Substitutions in a minibinder against a phosphoglycerate mutase family protein

Our target is a phosphoglycerate mutase family protein from Actinomycetes: MILVRHGRSVANTSGVLAGRSPGVALDDKGRAQAAELVTRLGTCVEQITAVARSPLQRCGETVAPLLAAIAEQTGREVPEVVVDDLAEVDYGSWTNRPLKDLLTEPLWKVVQQHPSAAVFPDGEGLSQVQSRAVAAIRRLDRELGGPDGSGVWVACSHGDVIKSVISDAMGAHLDTFQRIVVEPASISIIRYGATRPYVQTVNNTAVISIPSPPSTTNGAATSDDATIGGETGTDEARARPADGVGSSSADADDATARGADGTARRPATSAQAPAGRG

We start from this minibinder: MKLNVELYQFSPDLFAAKFDTGKDGEYSLFRAGDHYYLWYDKKGDDDYFFAKALSKEEYEELLAFVLANR

The two are predicted to dock like this:
Amino acid sequence: MILVRHGRSVANTSGVLAGRSPGVALDDKGRAQAAELVTRLGTCVEQITAVARSPLQRCGETVAPLLAAIAEQTGREVPEVVVDDLAEVDYGSWTNRPLKDLLTEPLWKVVQQHPSAAVFPDGEGLSQVQSRAVAAIRRLDRELGGPDGSGVWVACSHGDVIKSVISDAMGAHLDTFQRIVVEPASISIIRYGATRPYVQTVNNTAVISIPSPPSTTNGAATSDDATIGGETGTDEARARPADGVGSSSADADDATARGADGTARRPATSAQAPAGRG
Amino acid sequence: MKLNVELYQFSPDLFAAKFDTGKDGEYSLFRAGDHYYLWYDKKGDDDYFFAKALSKEEYEELLAFVLANR
Repeated sequence: MILVRHGRSVANTSGVLAGRSPGVALDDKGRAQAAELVTRLGTCVEQITAVARSPLQRCGETVAPLLAAIAEQTGREVPEVVVDDLAEVDYGSWTNRPLKDLLTEPLWKVVQQHPSAAVFPDGEGLSQVQSRAVAAIRRLDRELGGPDGSGVWVACSHGDVIKSVISDAMGAHLDTFQRIVVEPASISIIRYGATRPYVQTVNNTAVISIPSPPSTTNGAATSDDATIGGETGTDEARARPADGVGSSSADADDATARGADGTARRPATSAQAPAGRG
Repeated sequence: MKLNVELYQFSPDLFAAKFDTGKDGEYSLFRAGDHYYLWYDKKGDDDYFFAKALSKEEYEELLAFVLANR
């Protein structure tokens, strides 16, 4: 199975803990990451039989271009399955607070060092999140993964959720899950075999990068702590003057029929945009 | 008609033209390798969006229209 973290969102760039807040869309970079996902998946796109996702808008937006491209390339409309148990952590009273303010909370250290004991006030515990996400993925993989784990399907979810699933698949205790990096739009791959899972890929971002160590800013040390529900890096797009079709590099494109227009309704909990070959 | 247009080059194979008509929402016309998309987000409705796959011909026609009207 293929785990995709949603693309960069407006909350990631504003430095707030969005959690399950409604209306958190992908930003321009996040949409670009979503648009590129099919190219990064390459030839395995032809084997994808289903796309499961979190109910949150940013996960729907992340998989919408992929679903459209699968339909165009294969002529198949694969199911988009909204899975509530893949939803973001319910951060309770921490929701919509600036991450810099949360750094001073005693619970912040528990999330970093003892995540299995972390319970967000008016929200979930991280052990509860792992339990629901692992159960959902194992249930779906029994249907989609086949007896030897050769079936290919996608699950789009959130950073802490994906970390907890990878930790379980490795047989690592949840208290070590902050050692796992899962960036926006990253691809991780787990094969659930007949007797054990195999973690094939963690945090593929298409470009190999070496992390920078923490630095001091304005007399305050930058922490080596994991960003709860957030992104660890930023890219800025540069505008170029367009010369019309000169911005297109594809010359061997398939002259396929026009894609169907997406259903432009409340897509947060339902199937988004029909296949492009519609 | 005059469109408010912003152009972005993220990589050699990833380009976007973001535009709006000053009315209902914002469009983004994407090229990602040999894949093409029209993206739309409605202003004031955070749950309303779509992404539509385009042929290369559809993309080129829309891009030419967008550039001619900026």

Every structure and every effect on binding here is a computed prediction, plausible but unmeasured.

The p.Tyr8Phe change seems to help predicted binding greatly. Tyr8, on the binder's first strand, has no steady partner, whereas Phe8 rests against target Asp28 and Ala264 in a shifted pose. Without a hydroxyl to keep solvated, the ring may settle in more easily. This variant becomes our baseline.

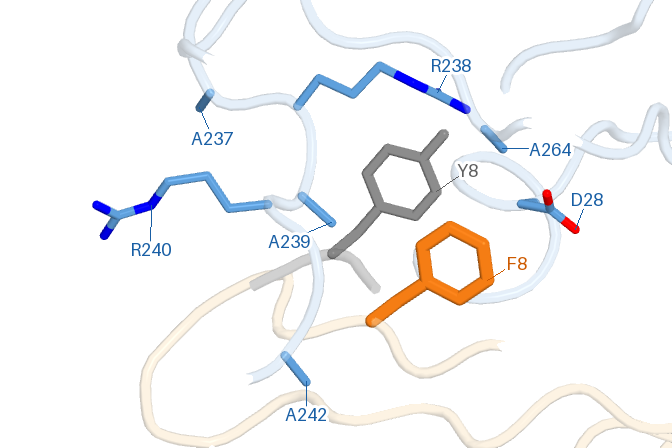
Here is p.Tyr8Phe near target Asp28 and Ala264, with the old side chain gray, the new one orange and target residues blue. Throughout, dashed lines are the polar contacts of just the one model drawn; some don't hold up in repeat predictions, and the text doesn't count them.

Under p.Trp39Phe, predicted affinity goes down. On the binder's fourth strand, Trp39 spans target Arg31, Glu61 and Pro65. The smaller ring keeps Pro65 and finds target Ala35 but loses both charged residues, so the breadth of the indole probably matters. We keep tryptophan.

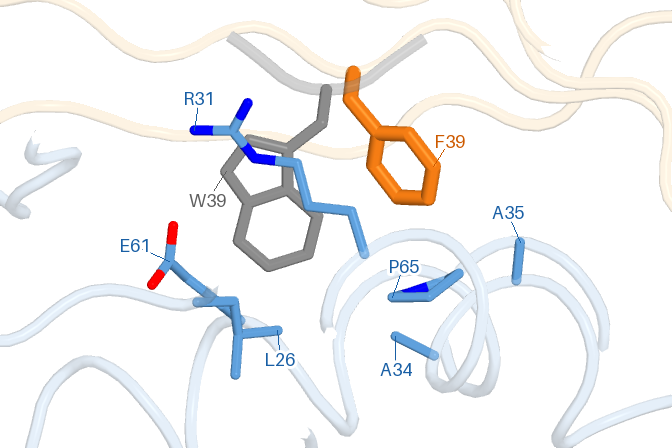
This is p.Trp39Phe among target Arg31, Ala35, Glu61 and Pro65.

With p.Phe30Pro in place, modelled binding is far weaker than for the baseline. Phe30, on the binder's third strand, covers target Arg31, Ala32 and Ala35, and the variant cannot be placed reliably. Proline removes both the aromatic ring and a backbone hydrogen bond donor, so it may damage the sheet as well as the contact.

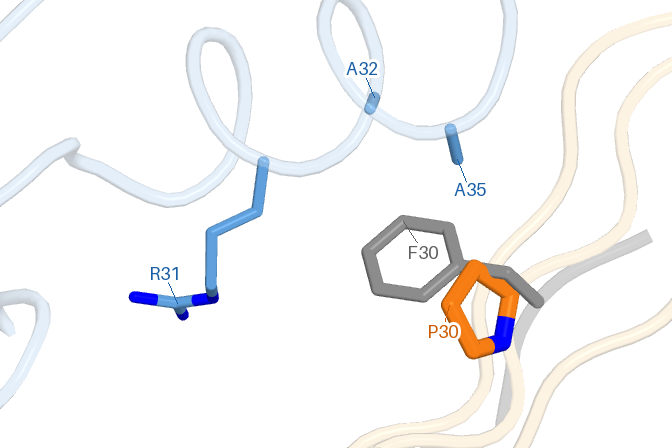
The p.Phe30Pro variant is laid onto the baseline pose beside target Arg31, Ala32 and Ala35.

Consider p.Asp20Trp + p.Phe49Leu. Relative to the baseline, predicted affinity is sharply lowered. Binder Asp20, on the second strand, has no regular contact, while Phe49, on the fifth, lies against target Gln57, Gly60 and Glu61. The variant has no dependable pose. Losing that ring is a plausible cause, but we cannot separate the two substitutions.

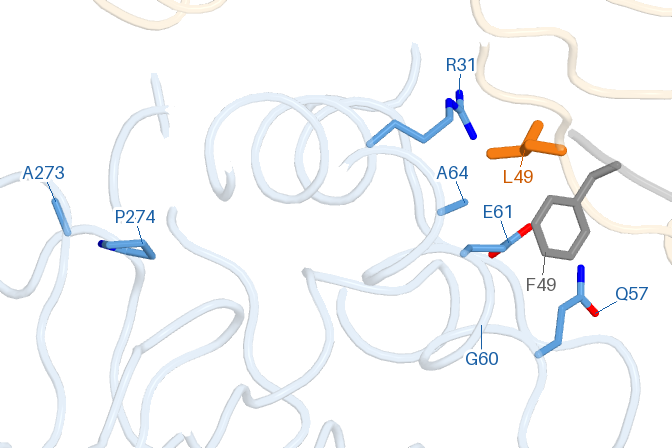
Here p.Phe49Leu appears near target Gln57, Gly60 and Glu61.

The p.Ser28Tyr change seems to hurt predicted binding badly. Ser28, on the binder's third strand, only grazes target Arg31, and with tyrosine the binder's placement becomes uncertain. There may be no room for a large ring here.

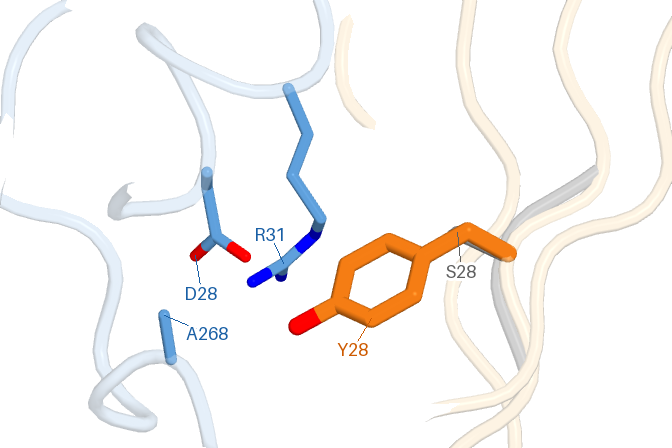
The p.Ser28Tyr variant is overlaid on the baseline pose near target Asp28 and Arg31.

Under p.Asp47Pro, computed affinity goes up. Asp47, in a binder loop, has no lasting contact, but Pro47 nestles against target Ala268, and their backbones share a hydrogen bond. Binder Phe49 gains target Arg266, while binder Asp46 lets go of target Gly23 and Gln57. Proline may hold the loop in a shape that suits this stretch of target. We carry it forward.

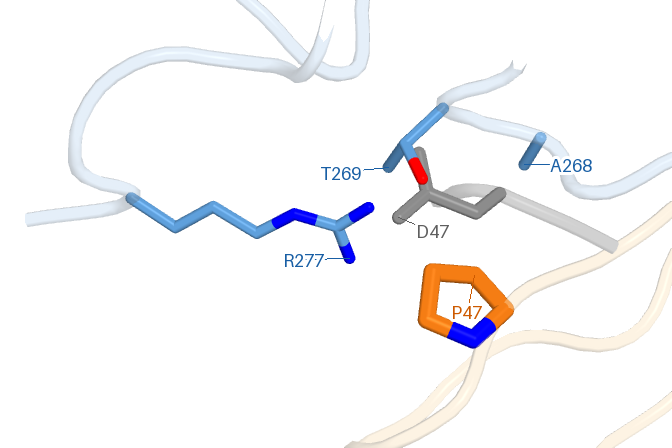
We see p.Asp47Pro by target Ala268 and Thr269, with the old binder laid onto the new pose.

With p.Phe8Tyr + p.Tyr48Ala in place, predicted binding is much weaker than for the baseline. Binder Tyr8 now hydrogen bonds to target Asp28, but alanine on the fifth strand gives up the packing of Tyr48 against target Arg265. Either substitution could contribute, and the new hydrogen bond does not rescue the pair.

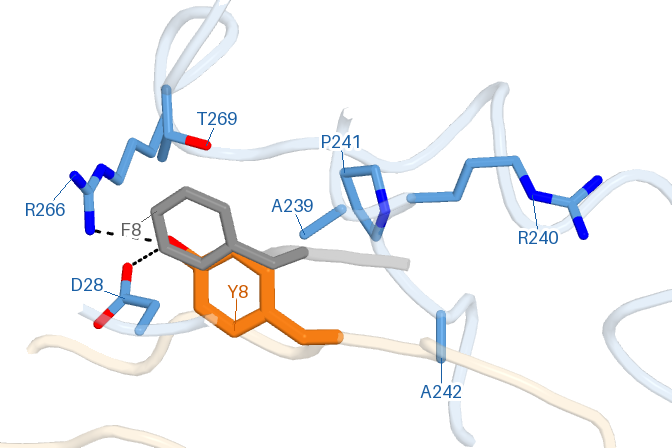
This view shows p.Phe8Tyr near target Asp28 and Ala239.

Consider p.Tyr48Pro. Expected affinity is greatly lowered. The contact with target Arg265 disappears again, and neighboring binder Phe49 loses target Arg266. Proline suits the loop one residue earlier, but here it probably distorts a strand.

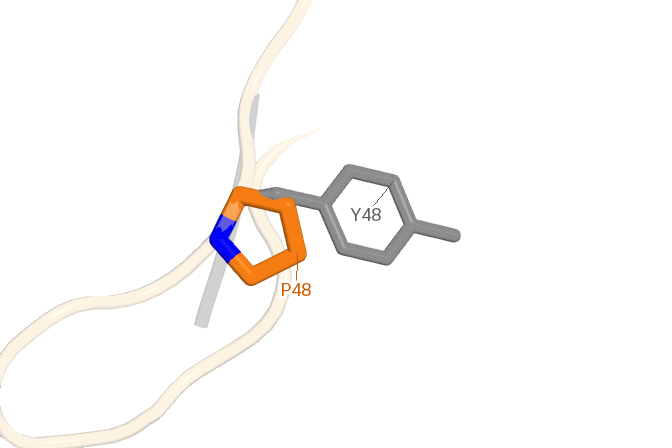
For p.Tyr48Pro, the old binder is laid onto the new pose, with no target residue near enough to draw.

The p.Phe15Tyr + p.Tyr37Met change seems to hurt modelled binding. Binder position 15, on the second strand, trades target Gly246 for Val245. On the fourth strand, binder Tyr37 reaches target Ala35, Pro65 and Ala69, of which methionine retains only Pro65. A ring may cover this nonpolar patch better, though neither substitution is tested alone.

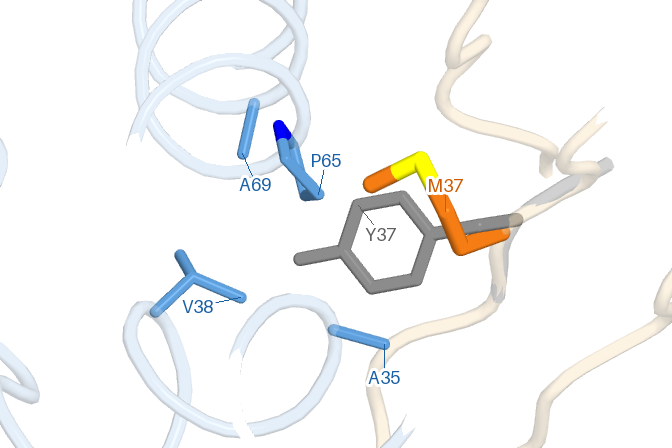
Here is p.Tyr37Met beside target Ala35, Val38, Pro65 and Ala69.

Under p.Asp13Thr + p.Phe15Thr, predicted affinity holds steady. Binder loop position 13 has no stable contact either way, and Thr15 drops the contact with target Gly246. Binder Phe49 also loses target Arg266, which suggests that neither contact is essential. The baseline stays.

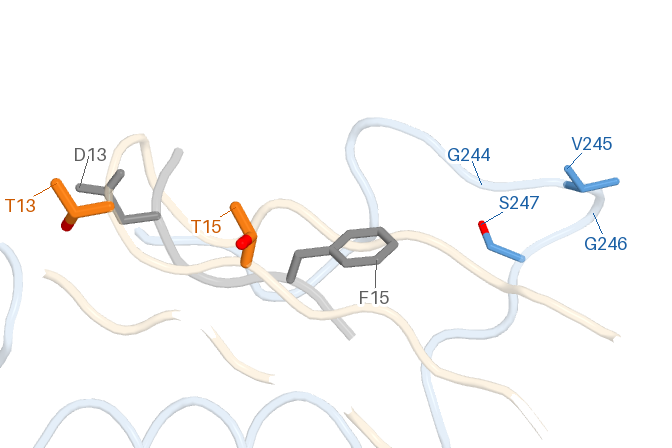
We see p.Asp13Thr + p.Phe15Thr with target Gly244 through Ser247.

With p.His35Tyr + p.Tyr37Phe in place, computed binding is far weaker than for the baseline. On the binder's fourth strand, His35 meets target Val38 and Gln73, beside the patch under binder Tyr37. The variant yields no trustworthy pose. The larger ring at position 35 may crowd the target, but this pair alone cannot tell us.

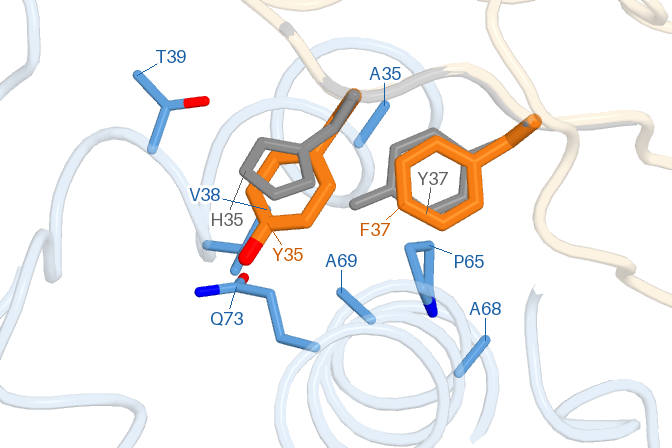
The p.His35Tyr + p.Tyr37Phe variant is set onto the baseline pose near target Val38, Pro65 and Gln73.

Consider p.Tyr48Ile. Relative to the baseline, predicted affinity is lowered. Isoleucine generally favors strands, yet it finds no steady replacement for the contact with target Arg265. A hydrophobic strand former is apparently not enough.

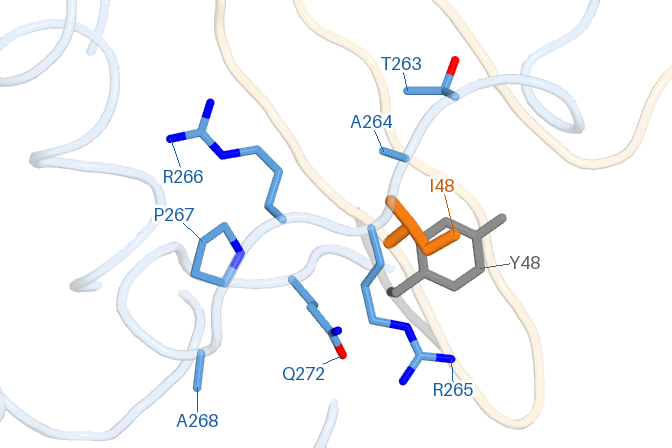
This is p.Tyr48Ile near target Arg265 and Arg266.

The p.Tyr48Val change seems to hurt predicted binding too. Valine loses target Arg265 and merely brushes Arg266. Every replacement tried here gives up Arg265, so a broad aromatic face, able to lie along an arginine, is probably what counts. We keep tyrosine.

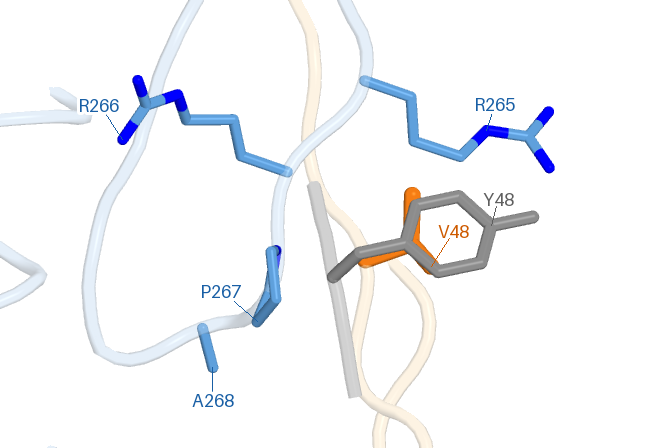
Here p.Tyr48Val appears with target Arg265 through Ala268.

Under p.Phe10Tyr, modelled affinity is about unchanged. On the binder's first strand, both rings touch target Lys29 and Ala32. Tyrosine exchanges target Asp28 for Ala239, and binder Gln9 gains a backbone hydrogen bond with target Arg240. The gains and loss may cancel, and the baseline keeps phenylalanine.

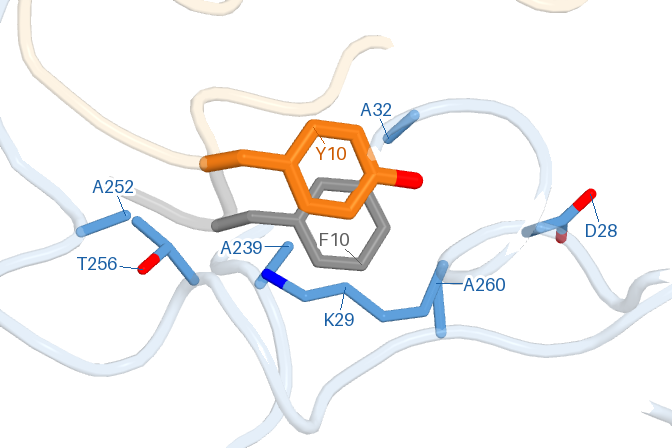
This view shows p.Phe10Tyr by target Asp28, Lys29, Ala32 and Ala239.

With p.Gly33Lys + p.Tyr37Phe in place, predicted binding is stronger than for the baseline. In a binder loop, Lys33 leans on target Thr39, where glycine had no steady contact. Binder Phe37 keeps target Ala35, Pro65 and Ala69 and adds Val38, a nonpolar setting that should suit a ring without a hydroxyl. We cannot divide the credit, but Phe37 is evidently acceptable here, which casts suspicion on p.His35Tyr in the earlier pair. Both substitutions join the baseline.

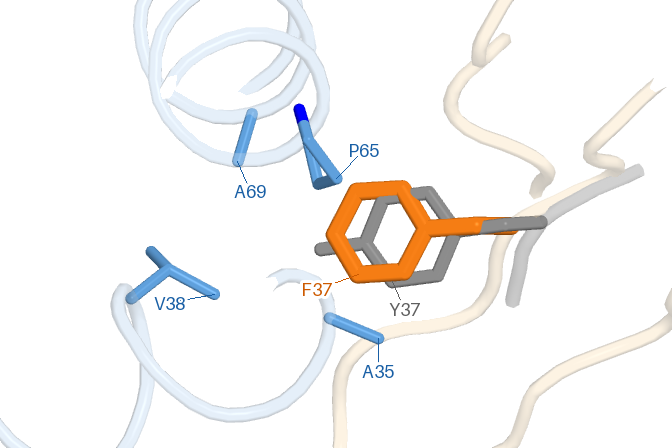
Here is p.Tyr37Phe among target Ala35, Val38, Pro65 and Ala69.

Consider p.Ala51Ser + p.Lys52Ser. Computed affinity is lowered. On the binder's fifth strand, position 51 touches target Ala64 and Pro65 before and after, while position 52 has no regular partner. Binder Phe15 loses target Pro241, but the contacts explain little. A hydroxyl against a nonpolar surface may be the cost.

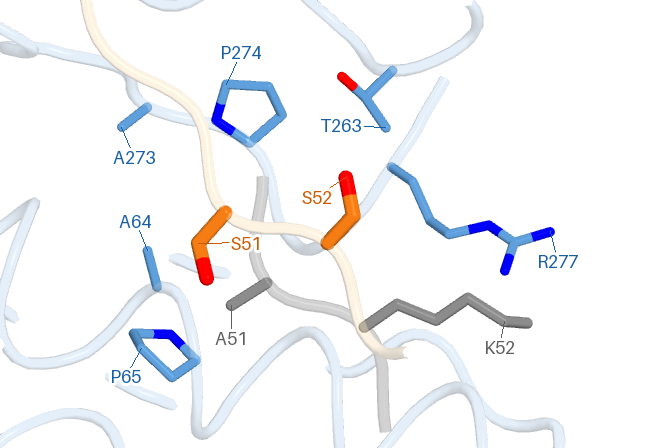
We see p.Ala51Ser + p.Lys52Ser near target Ala64 and Pro65.

The p.Phe8Met + p.Ala51Val change seems to help predicted binding. Binder Met8 still meets target Asp28, and binder Val51 still meets target Ala64 and Pro65. Valine may fill that space better and favor the strand, or flexible methionine may fit more closely, but neither is isolated. Binder Phe15 loses target Pro241 here too, so that loss hardly explains the previous result. We keep both substitutions.

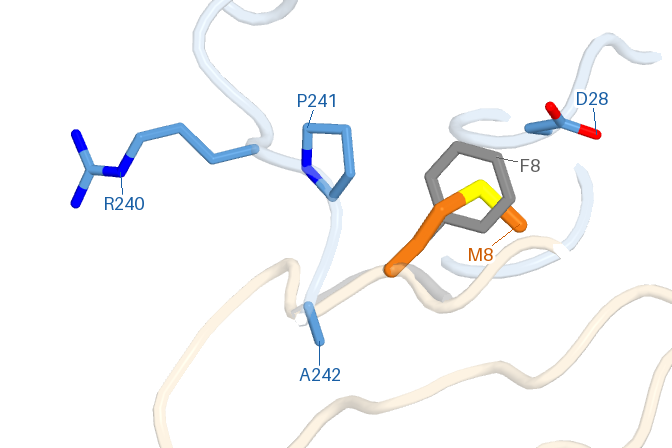
This is p.Phe8Met near target Asp28 and Pro241, with the old binder laid onto the new pose.

The best design of the series therefore carries p.Tyr8Met + p.Gly33Lys + p.Tyr37Phe + p.Asp47Pro + p.Ala51Val, and it is predicted to bind far better than the start, with a confidently modelled interface. Its sequence is: MKLNVELMQFSPDLFAAKFDTGKDGEYSLFRAKDHYFLWYDKKGDDPYFFVKALSKEEYEELLAFVLANR

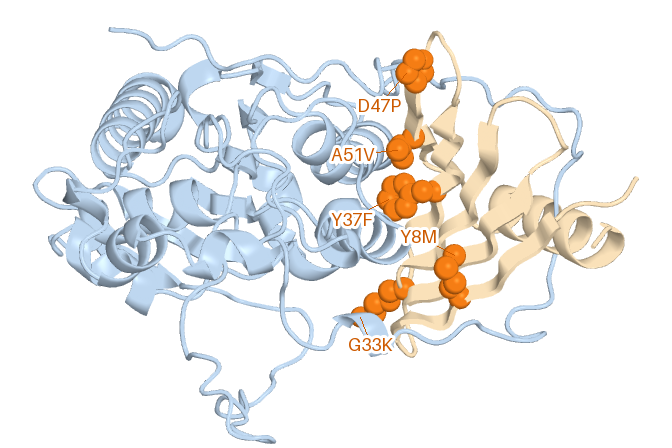
The whole final complex has the target in pale blue and the binder in pale orange, with side chains that differ from the start as orange spheres.

So what does this target want? The predictions favor a sheet that lays aromatic and nonpolar side chains across its helices. Binder Phe10, Leu14 and Phe30 gather around target Ala32, while binder Phe37, Trp39 and Val51 surround target Pro65. Binder position 8 does well with phenylalanine or, alongside Val51, methionine. Polar contacts accompany this core: binder Lys18 and Asp41 form salt bridges with target Asp28 and Arg31, respectively, and binder His35 hydrogen bonds to target Gln73. Nearby, binder Lys33 reaches target Thr39. Along the target loop from Arg265 to Ala268, the favored binder has a loop proline at 47 followed by aromatic rings at 48 and 49.

On the binder, the predictions argue against proline at strand positions 30 and 48, a bulky ring at 28, a smaller ring at 39 and aliphatic replacements at 48. Less certainly, since the evidence comes from pairs, they also disfavor tyrosine at 35, methionine at 37, leucine at 49 and serine at 51.